Target, an HTH TetR-type domain-containing protein from Bacillales: MARERKFSTDELFRETKQILQCKGYDAFTLSRLAECLNVSRGTIYKYYENKDELIMAYMIDEMNRFLVKLNEMETRQGFFAQFEFLLHLLFENENIDQLMEIGQQISASTNKVKEKKEELSQLHLMIYGRLQQLIQLGRKEQVLKEEIPDELILGFIFNSVAIPRGEVPWDQWVKSIEEIIFYGMVKR

Starting design, a 63-residue minibinder: SEELEELDDYFKRRFAALRKLLKEAEDDPDGGEAAKRVRYAIKFLSATYMFATAVVLAEEQQQ

The two are predicted to dock like this:
Amino acid sequence: MARERKFSTDELFRETKQILQCKGYDAFTLSRLAECLNVSRGTIYKYYENKDELIMAYMIDEMNRFLVKLNEMETRQGFFAQFEFLLHLLFENENIDQLMEIGQQISASTNKVKEKKEELSQLHLMIYGRLQQLIQLGRKEQVLKEEIPDELILGFIFNSVAIPRGEVPWDQWVKSIEEIIFYGMVKR
Amino acid sequence: SEELEELDDYFKRRFAALRKLLKEAEDDPDGGEAAKRVRYAIKFLSATYMFATAVVLAEEQQQ
């Protein structure tokens, strides 16, 4: 008796991530995903009408998982502990900014995709809001240089993960970026 | 919003240009280093797009 193979949402999204990273948006198909999961294409169609809906669901899952991790920042005491936590989290989750590149290839072709795009925008805004709250904590603690605008600090944080590392060991790279940003913004 | 649409259009053109360069580099037997550089450029563009989008979204929420 043949039994249809089950998959978890985690398995589905891990494989979706792998295909997108290795092959890109254009090469992604529900058929290729089904092959990688060892299930029928019909099994995937039970849950998702098209690849864009599935990819949007994956992106929302990634943003939600990141936001859950980011909420742990608030459990650290003080600006310095939260900043260190944030920066390490960003370097552990480099794929988050790549979702923007994938997302711009997805049009709002159906109501389900449109709804997911709006949900993704709200998650994006929530993440930015958490980082703004961190900066405000630093202002309240009076540890940040008054002359450096909040938006500039946020800009350096957002873009730091994209700087090419080259041959520098990972730990040395992350600590160097932490040092540059930290001593650039914090009062002596 | 009109500002978000302009932002999206600007980045869409830039991403499309980089994806074309990436495909050309990946199709070239000697293109491995060029492909690596183009992937880094896409990563920078993605981070910039994410930040710029967040700024515009936040400004629109305040209105």

The site is mostly helical. The binder's second helix runs along a largely nonpolar target surface that includes Met100, His124, Tyr128 and Phe158, while its first helix reaches the target's Glu101, Gln104 and Gln105. All structures and effects described here come from computational prediction, not from measurement. The starting design is the first running best.

## Mutant 1: A54G and V55K

The binder's Ala54 rests against target His124 and Tyr128, while Val55 grazes Tyr128 and Glu151. Here A54G with V55K sharply lowers predicted binding. No reliable pose emerges, and the effects of removing a methyl group and adding a charge cannot be separated.

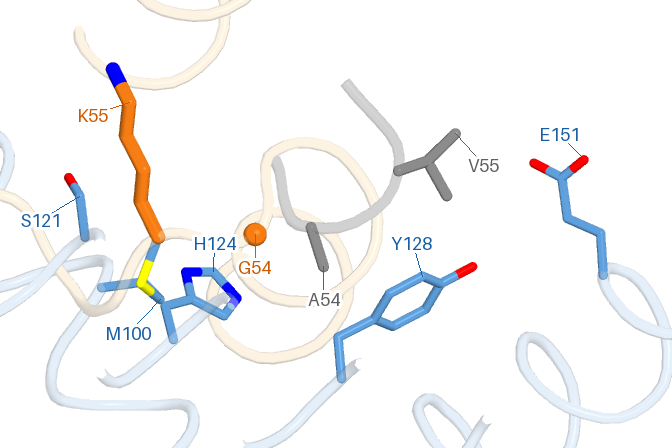
A54G and V55K, laid onto the earlier pose near target His124, Tyr128 and Glu151, with old side chains gray, new ones orange and target residues blue. These views use one predicted model apiece and draw its polar contacts as dashes; the text goes by what most predictions agree on, which may be fewer bonds.

## Mutant 2: L57I

The binder's Leu57 lightly touches target Ser121, His124 and Leu125. For the L57I variant, we'd expect weaker binding than the running best's. Its placement is uncertain. Isoleucine is equally hydrophobic but branches nearer the backbone, so shape may matter here.

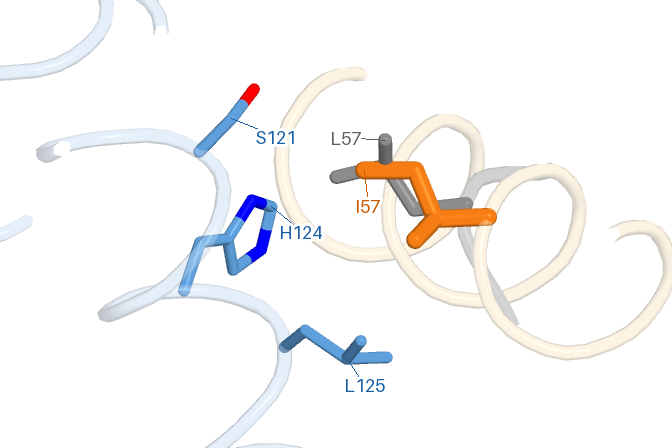
L57I beside target Ser121, His124 and Leu125.

## Mutant 3: T48E

The binder's Thr48 hydrogen-bonds to target Asn159. With T48E, the binder should bind more avidly than the running best. Glu48 only brushes Asn159; elsewhere, binder Leu57 settles against target His124 and Ile42 leaves target Glu101. The hydrogen bond appears dispensable, and glutamate may help by favoring a helix more than threonine does. T48E is carried forward.

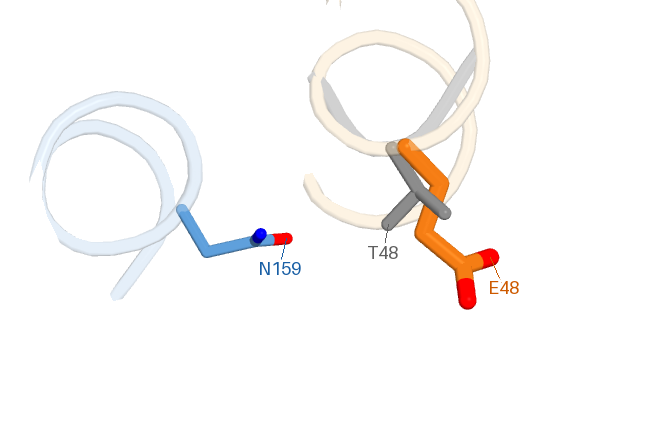
T48E beside target Asn159.

## Mutant 4: R19M and E48Q

The binder's Arg19 forms a salt bridge with target Glu101 and lies against Gln105, while Glu48 skims Asn159. Here R19M with E48Q greatly reduces predicted binding. The complex has no dependable pose. Both mutations remove a charge, and either could be responsible.

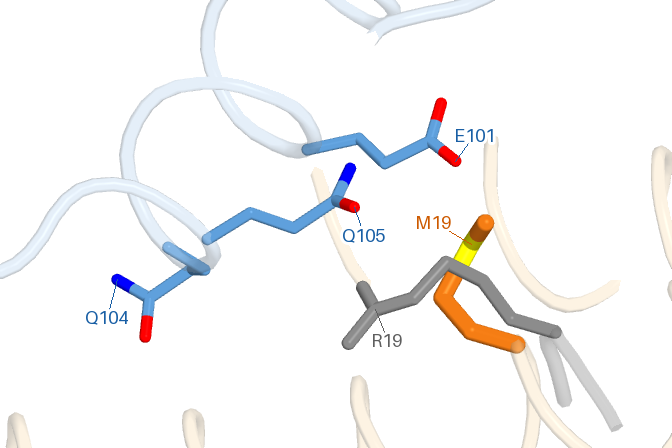
R19M beside target Glu101, Gln104 and Gln105.

## Mutant 5: L57Y

The binder's Leu57 now sits against target Ser121 and His124. For the L57Y variant, we'd expect much weaker binding than the running best's. No convincing pose is found; a rigid aromatic ring may fit poorly in leucine's place.

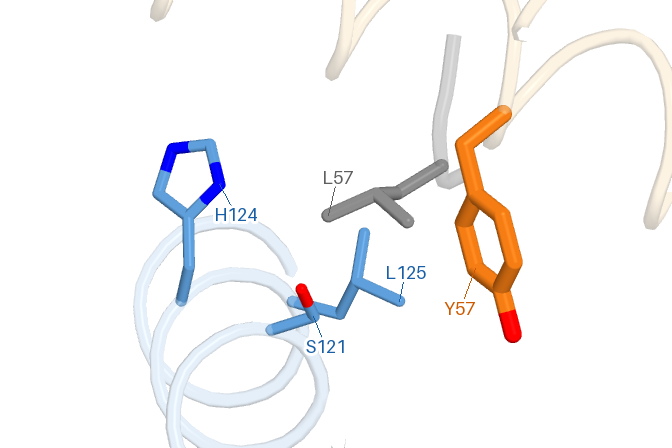
L57Y beside target Ser121, His124 and Leu125.

## Mutant 6: Y49F and V55I

The binder's Tyr49 lies on target Met100 and Gln104, and Val55 grazes Tyr128 and Glu151. With Y49F and V55I, the binder should bind less avidly than the running best. Phe49 keeps Met100 but loses Gln104, and Ile55 brushes only Tyr128. Tyrosine's hydroxyl may suit the polar glutamine, although its role is not isolated.

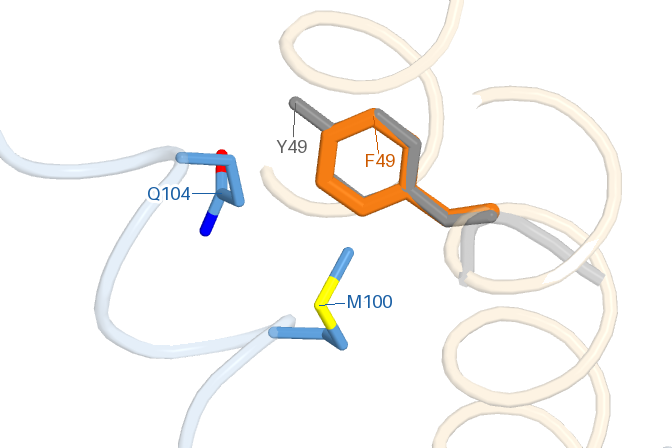
Y49F beside target Met100 and Gln104.

## Mutant 7: Y49K and V55E

The same binder residues change, Tyr49 on target Met100 and Gln104, and Val55 near Tyr128 and Glu151. Here Y49K with V55E steeply lowers predicted binding. The pose is unresolved. Losing the ring over Met100 and placing an acid near Glu151 are both plausible costs.

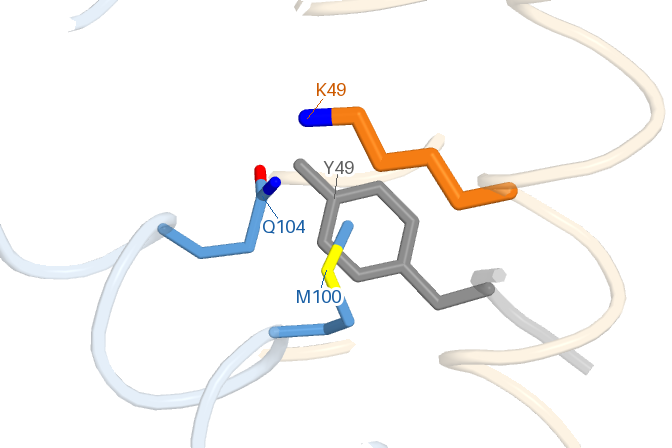
Y49K beside target Met100 and Gln104.

## Mutant 8: M50R and T53Y

The binder's Met50 nestles among target Ile96, Met100 and Phe158, with a backbone hydrogen bond to His124, which Thr53 also touches. For the M50R and T53Y variant, we'd expect weaker binding than the running best's.

Arg50 keeps the nonpolar contacts, forms a salt bridge with target Asp97 and hydrogen-bonds to the backbone of Phe158, but loses the bond to His124. Tyr53 hydrogen-bonds to target Ser121 and stays on His124, from which binder Leu57 withdraws. The new polar bonds may not repay burying a charge or disturbing the packing around His124.

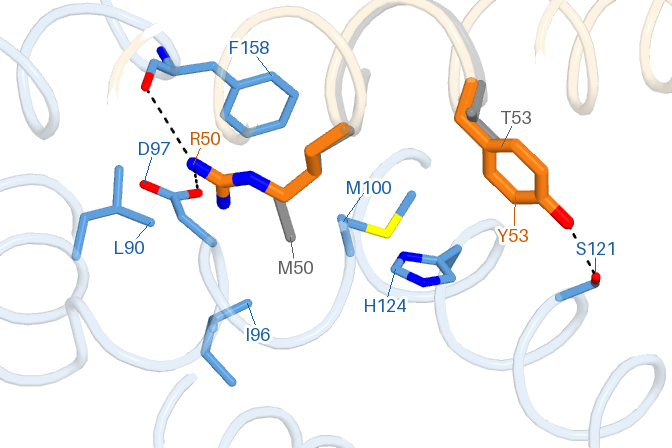
M50R and T53Y among target Ile96, Asp97, Met100, Ser121, His124 and Phe158.

## Mutant 9: T53Q and A54G

The binder's Thr53 contacts target His124, and Ala54 contacts Tyr128. With T53Q and A54G, the binder should bind more avidly than the running best. Gln53 reaches target Met100 and both rests on and hydrogen-bonds to His124. Gly54 makes only glancing contacts, while binder Val55 closes onto Tyr128 and Met50 leaves target Ile96.

Glutamine's length and amide plausibly suit this mixed surface, though neither mutation is tested alone. Both are carried forward. Glycine's acceptability here casts some suspicion on V55K in the first mutant.

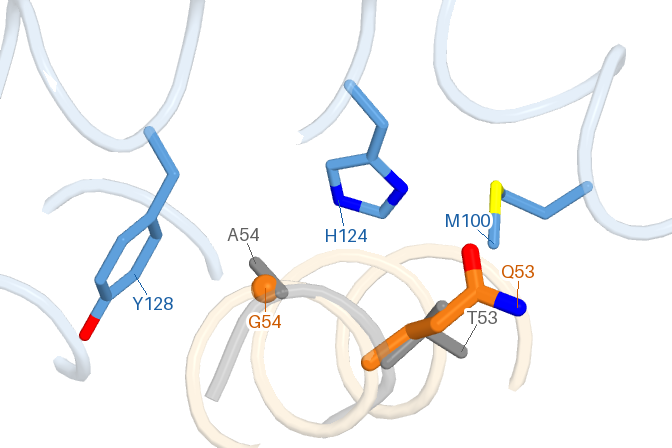
T53Q and A54G beside target Met100, His124 and Tyr128.

## Mutant 10: L57Y

In this new background, the binder's Leu57 contacts target Ser121, His124 and Leu125. Here L57Y greatly lowers predicted binding. Tyr57 retains only Leu125, and binder Gln53 and Val55 lose their packing on target Met100 and Tyr128, respectively. Despite new contacts elsewhere, the ring seems to unseat this stretch of helix.

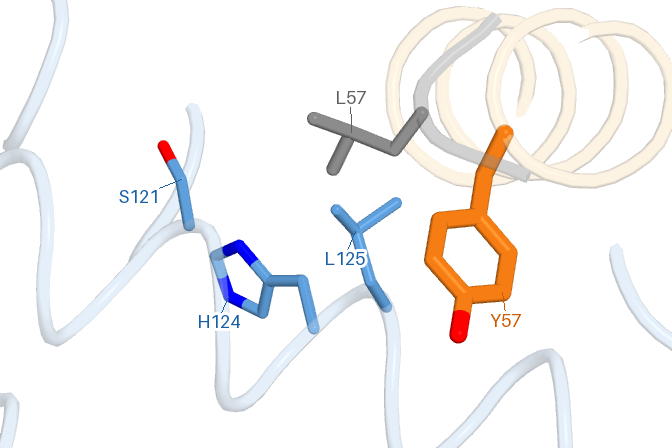
L57Y in the new background, beside target Ser121, His124 and Leu125.

## Mutant 11: D8Q

The binder's Asp8, in the first helix, has no persistent target contact. For the D8Q variant, we'd expect stronger binding than the running best's. Gln8 has none either, and the salt bridge from binder Arg19 to target Glu101 disappears, so the contacts do not explain the gain. D8Q is carried forward.

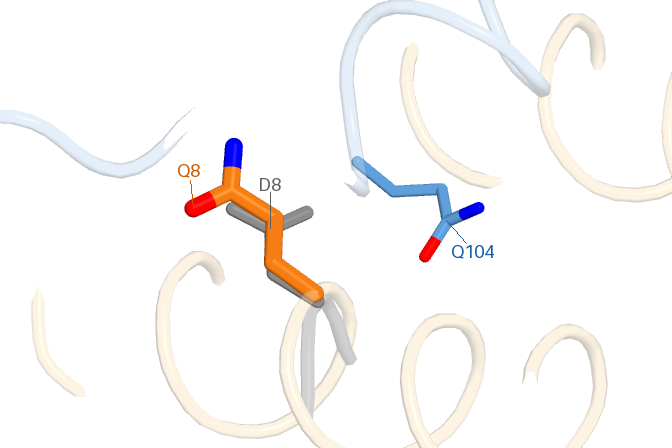
D8Q with target Gln104.

## Mutant 12: A47N and A58G

The binder's Ala47 lightly touches target Asp97, Phe158, Asn159 and Ala162, while Ala58 rests on Tyr128. With A47N and A58G, the binder should bind far less avidly than the running best. Asn47 hydrogen-bonds to Asp97 and presses on Ala162, but Gly58 merely skims Leu125 and Tyr128. Salt bridges form elsewhere, yet binder Met50 loses its packing on target His124, and Gln53 on Met100. Crowding at 47 or a more flexible helix at 58 could be responsible.

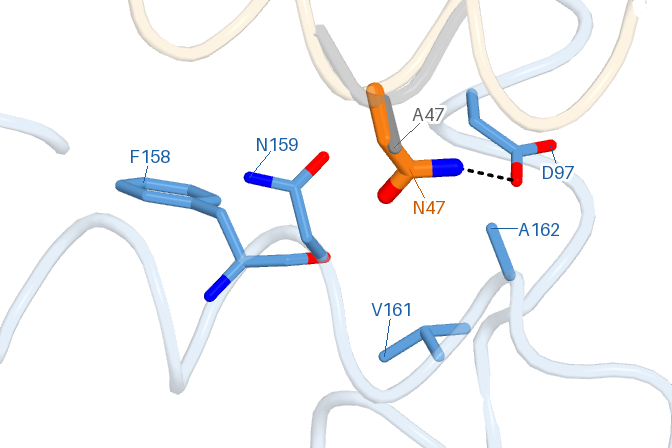
A47N among target Asp97, Phe158, Asn159 and Ala162.

## Mutant 13: I42V

The binder's Ile42 is back against target Glu101 in the running best. Here I42V sharply reduces predicted binding. Val42 keeps that contact and binder Arg19 regains its salt bridge, but Gln53 slips off target Met100. The smaller side chain may shift the binder's helices, though the contacts scarcely explain so large a loss.

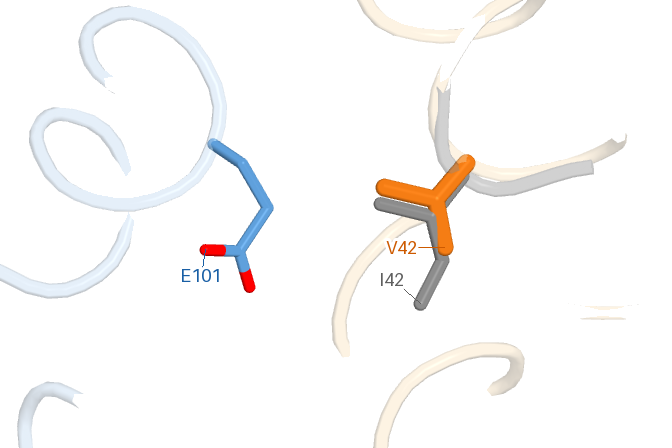
I42V beside target Glu101.

## Mutant 14: L57N

The binder's Leu57 covers target Ser121, His124 and Leu125. For the L57N variant, we'd expect much weaker binding than the running best's. No trustworthy pose results. Asparagine branches like leucine but is polar, suggesting that shape alone is insufficient.

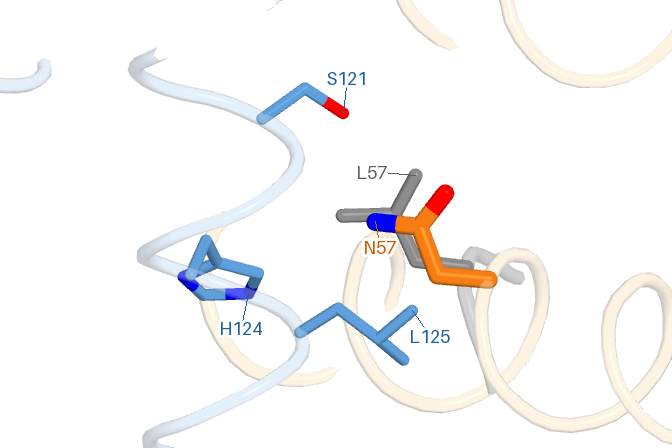
L57N beside target Ser121, His124 and Leu125.

## Mutant 15: F51M

The binder's Phe51 lies against target Tyr128, Leu154, Gly155 and Phe158. With F51M, the binder should bind far less avidly than the running best. Met51 exchanges Tyr128 for Glu151, while binder Met50 loses its packing on target His124, and Val55 on Glu151. A flexible chain probably cannot replace a flat ring between the target's aromatic residues.

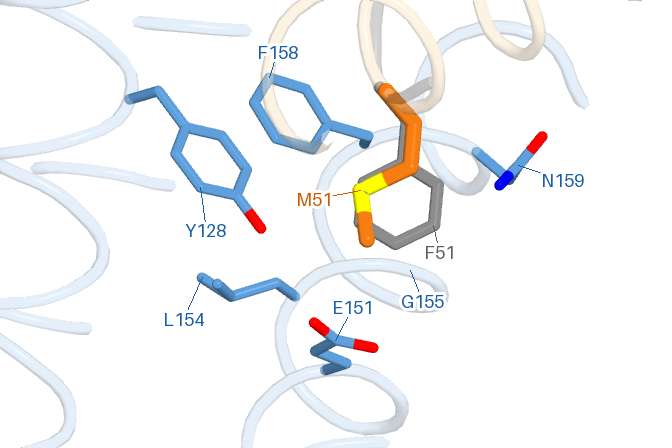
F51M among target Tyr128, Glu151, Leu154, Gly155 and Phe158.

## Mutant 16: L57V

The binder's Leu57 again starts against target Ser121, His124 and Leu125. Here L57V steeply lowers predicted binding, leaving the pose uncertain. Valine is shorter and, like isoleucine, branches near the backbone, so it probably lacks leucine's reach.

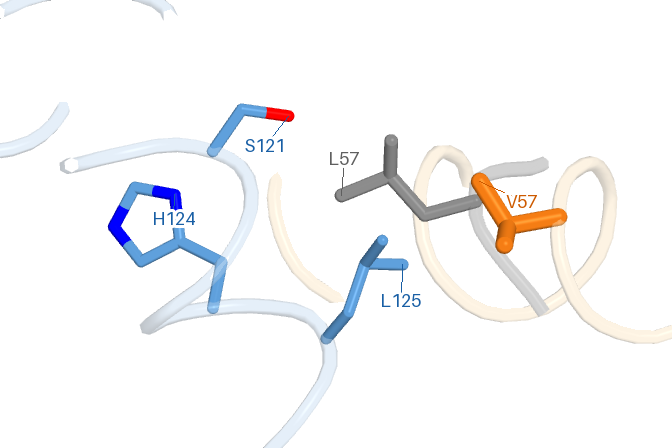
L57V beside target Ser121, His124 and Leu125.

## Mutant 17: L57E and A58V

The binder's Leu57 meets target Ser121, His124 and Leu125, and Ala58 meets Tyr128. For the L57E and A58V variant, we'd expect much weaker binding than the running best's. Glu57 hydrogen-bonds to Ser121 and His124 and touches Leu125, while Val58 spans target Tyr128 and Gln132. However, binder Gln53 loses Met100 and its hydrogen bond to His124, and Val55 leaves Tyr128. Either mutation may displace these neighbors.

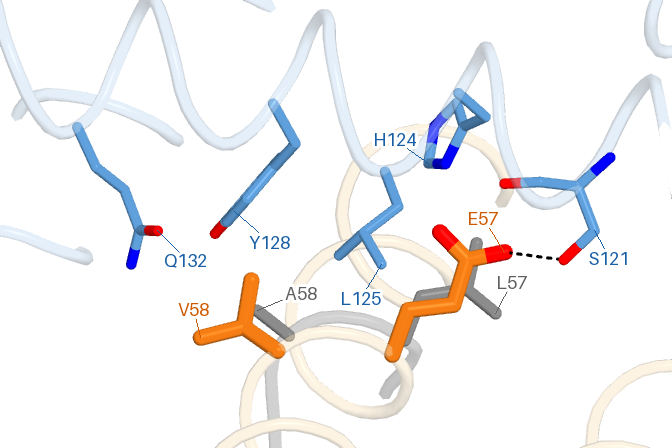
L57E and A58V beside target Ser121, His124, Leu125, Tyr128 and Gln132.

## The final design

The overall best is mutant 11, carrying D8Q, T48E, T53Q and A54G. Its interface is confidently modelled, and it is predicted to bind far more strongly than the starting design.

Final sequence: SEELEELQDYFKRRFAALRKLLKEAEDDPDGGEAAKRVRYAIKFLSAEYMFAQGVVLAEEQQQ

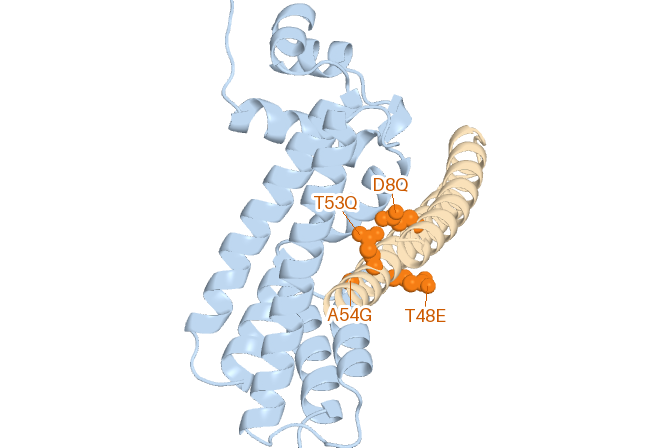
The final complex, with the target pale blue, the binder pale orange and side chains that differ from the start as orange spheres.

The predictions favor a closely fitted, mostly nonpolar face on the binder's second helix. The clearest preferences are leucine at 57, against target Ser121, His124 and Leu125; phenylalanine at 51, between target Tyr128 and Phe158; and isoleucine over valine at 42. Paired mutations more tentatively support Tyr49 and Met50 on target Met100, Gln53 bridging Met100 and His124, and small residues at 47, 54, 55 and 58. Glutamate is favored at 48 and glutamine at 8, although neither makes substantial target contact. Binder Phe15, Tyr40, Lys43 and Phe44 also contribute to the interface but are untested, as is Glu59, which sits near the like charge of target Glu151.

The predictions disfavor replacing Leu57, even conservatively, and, less certainly, placing charges at 49, 50 or 55. New hydrogen bonds and salt bridges repeatedly fail to improve predicted binding when packing around the target's Met100, His124 and Tyr128 is lost.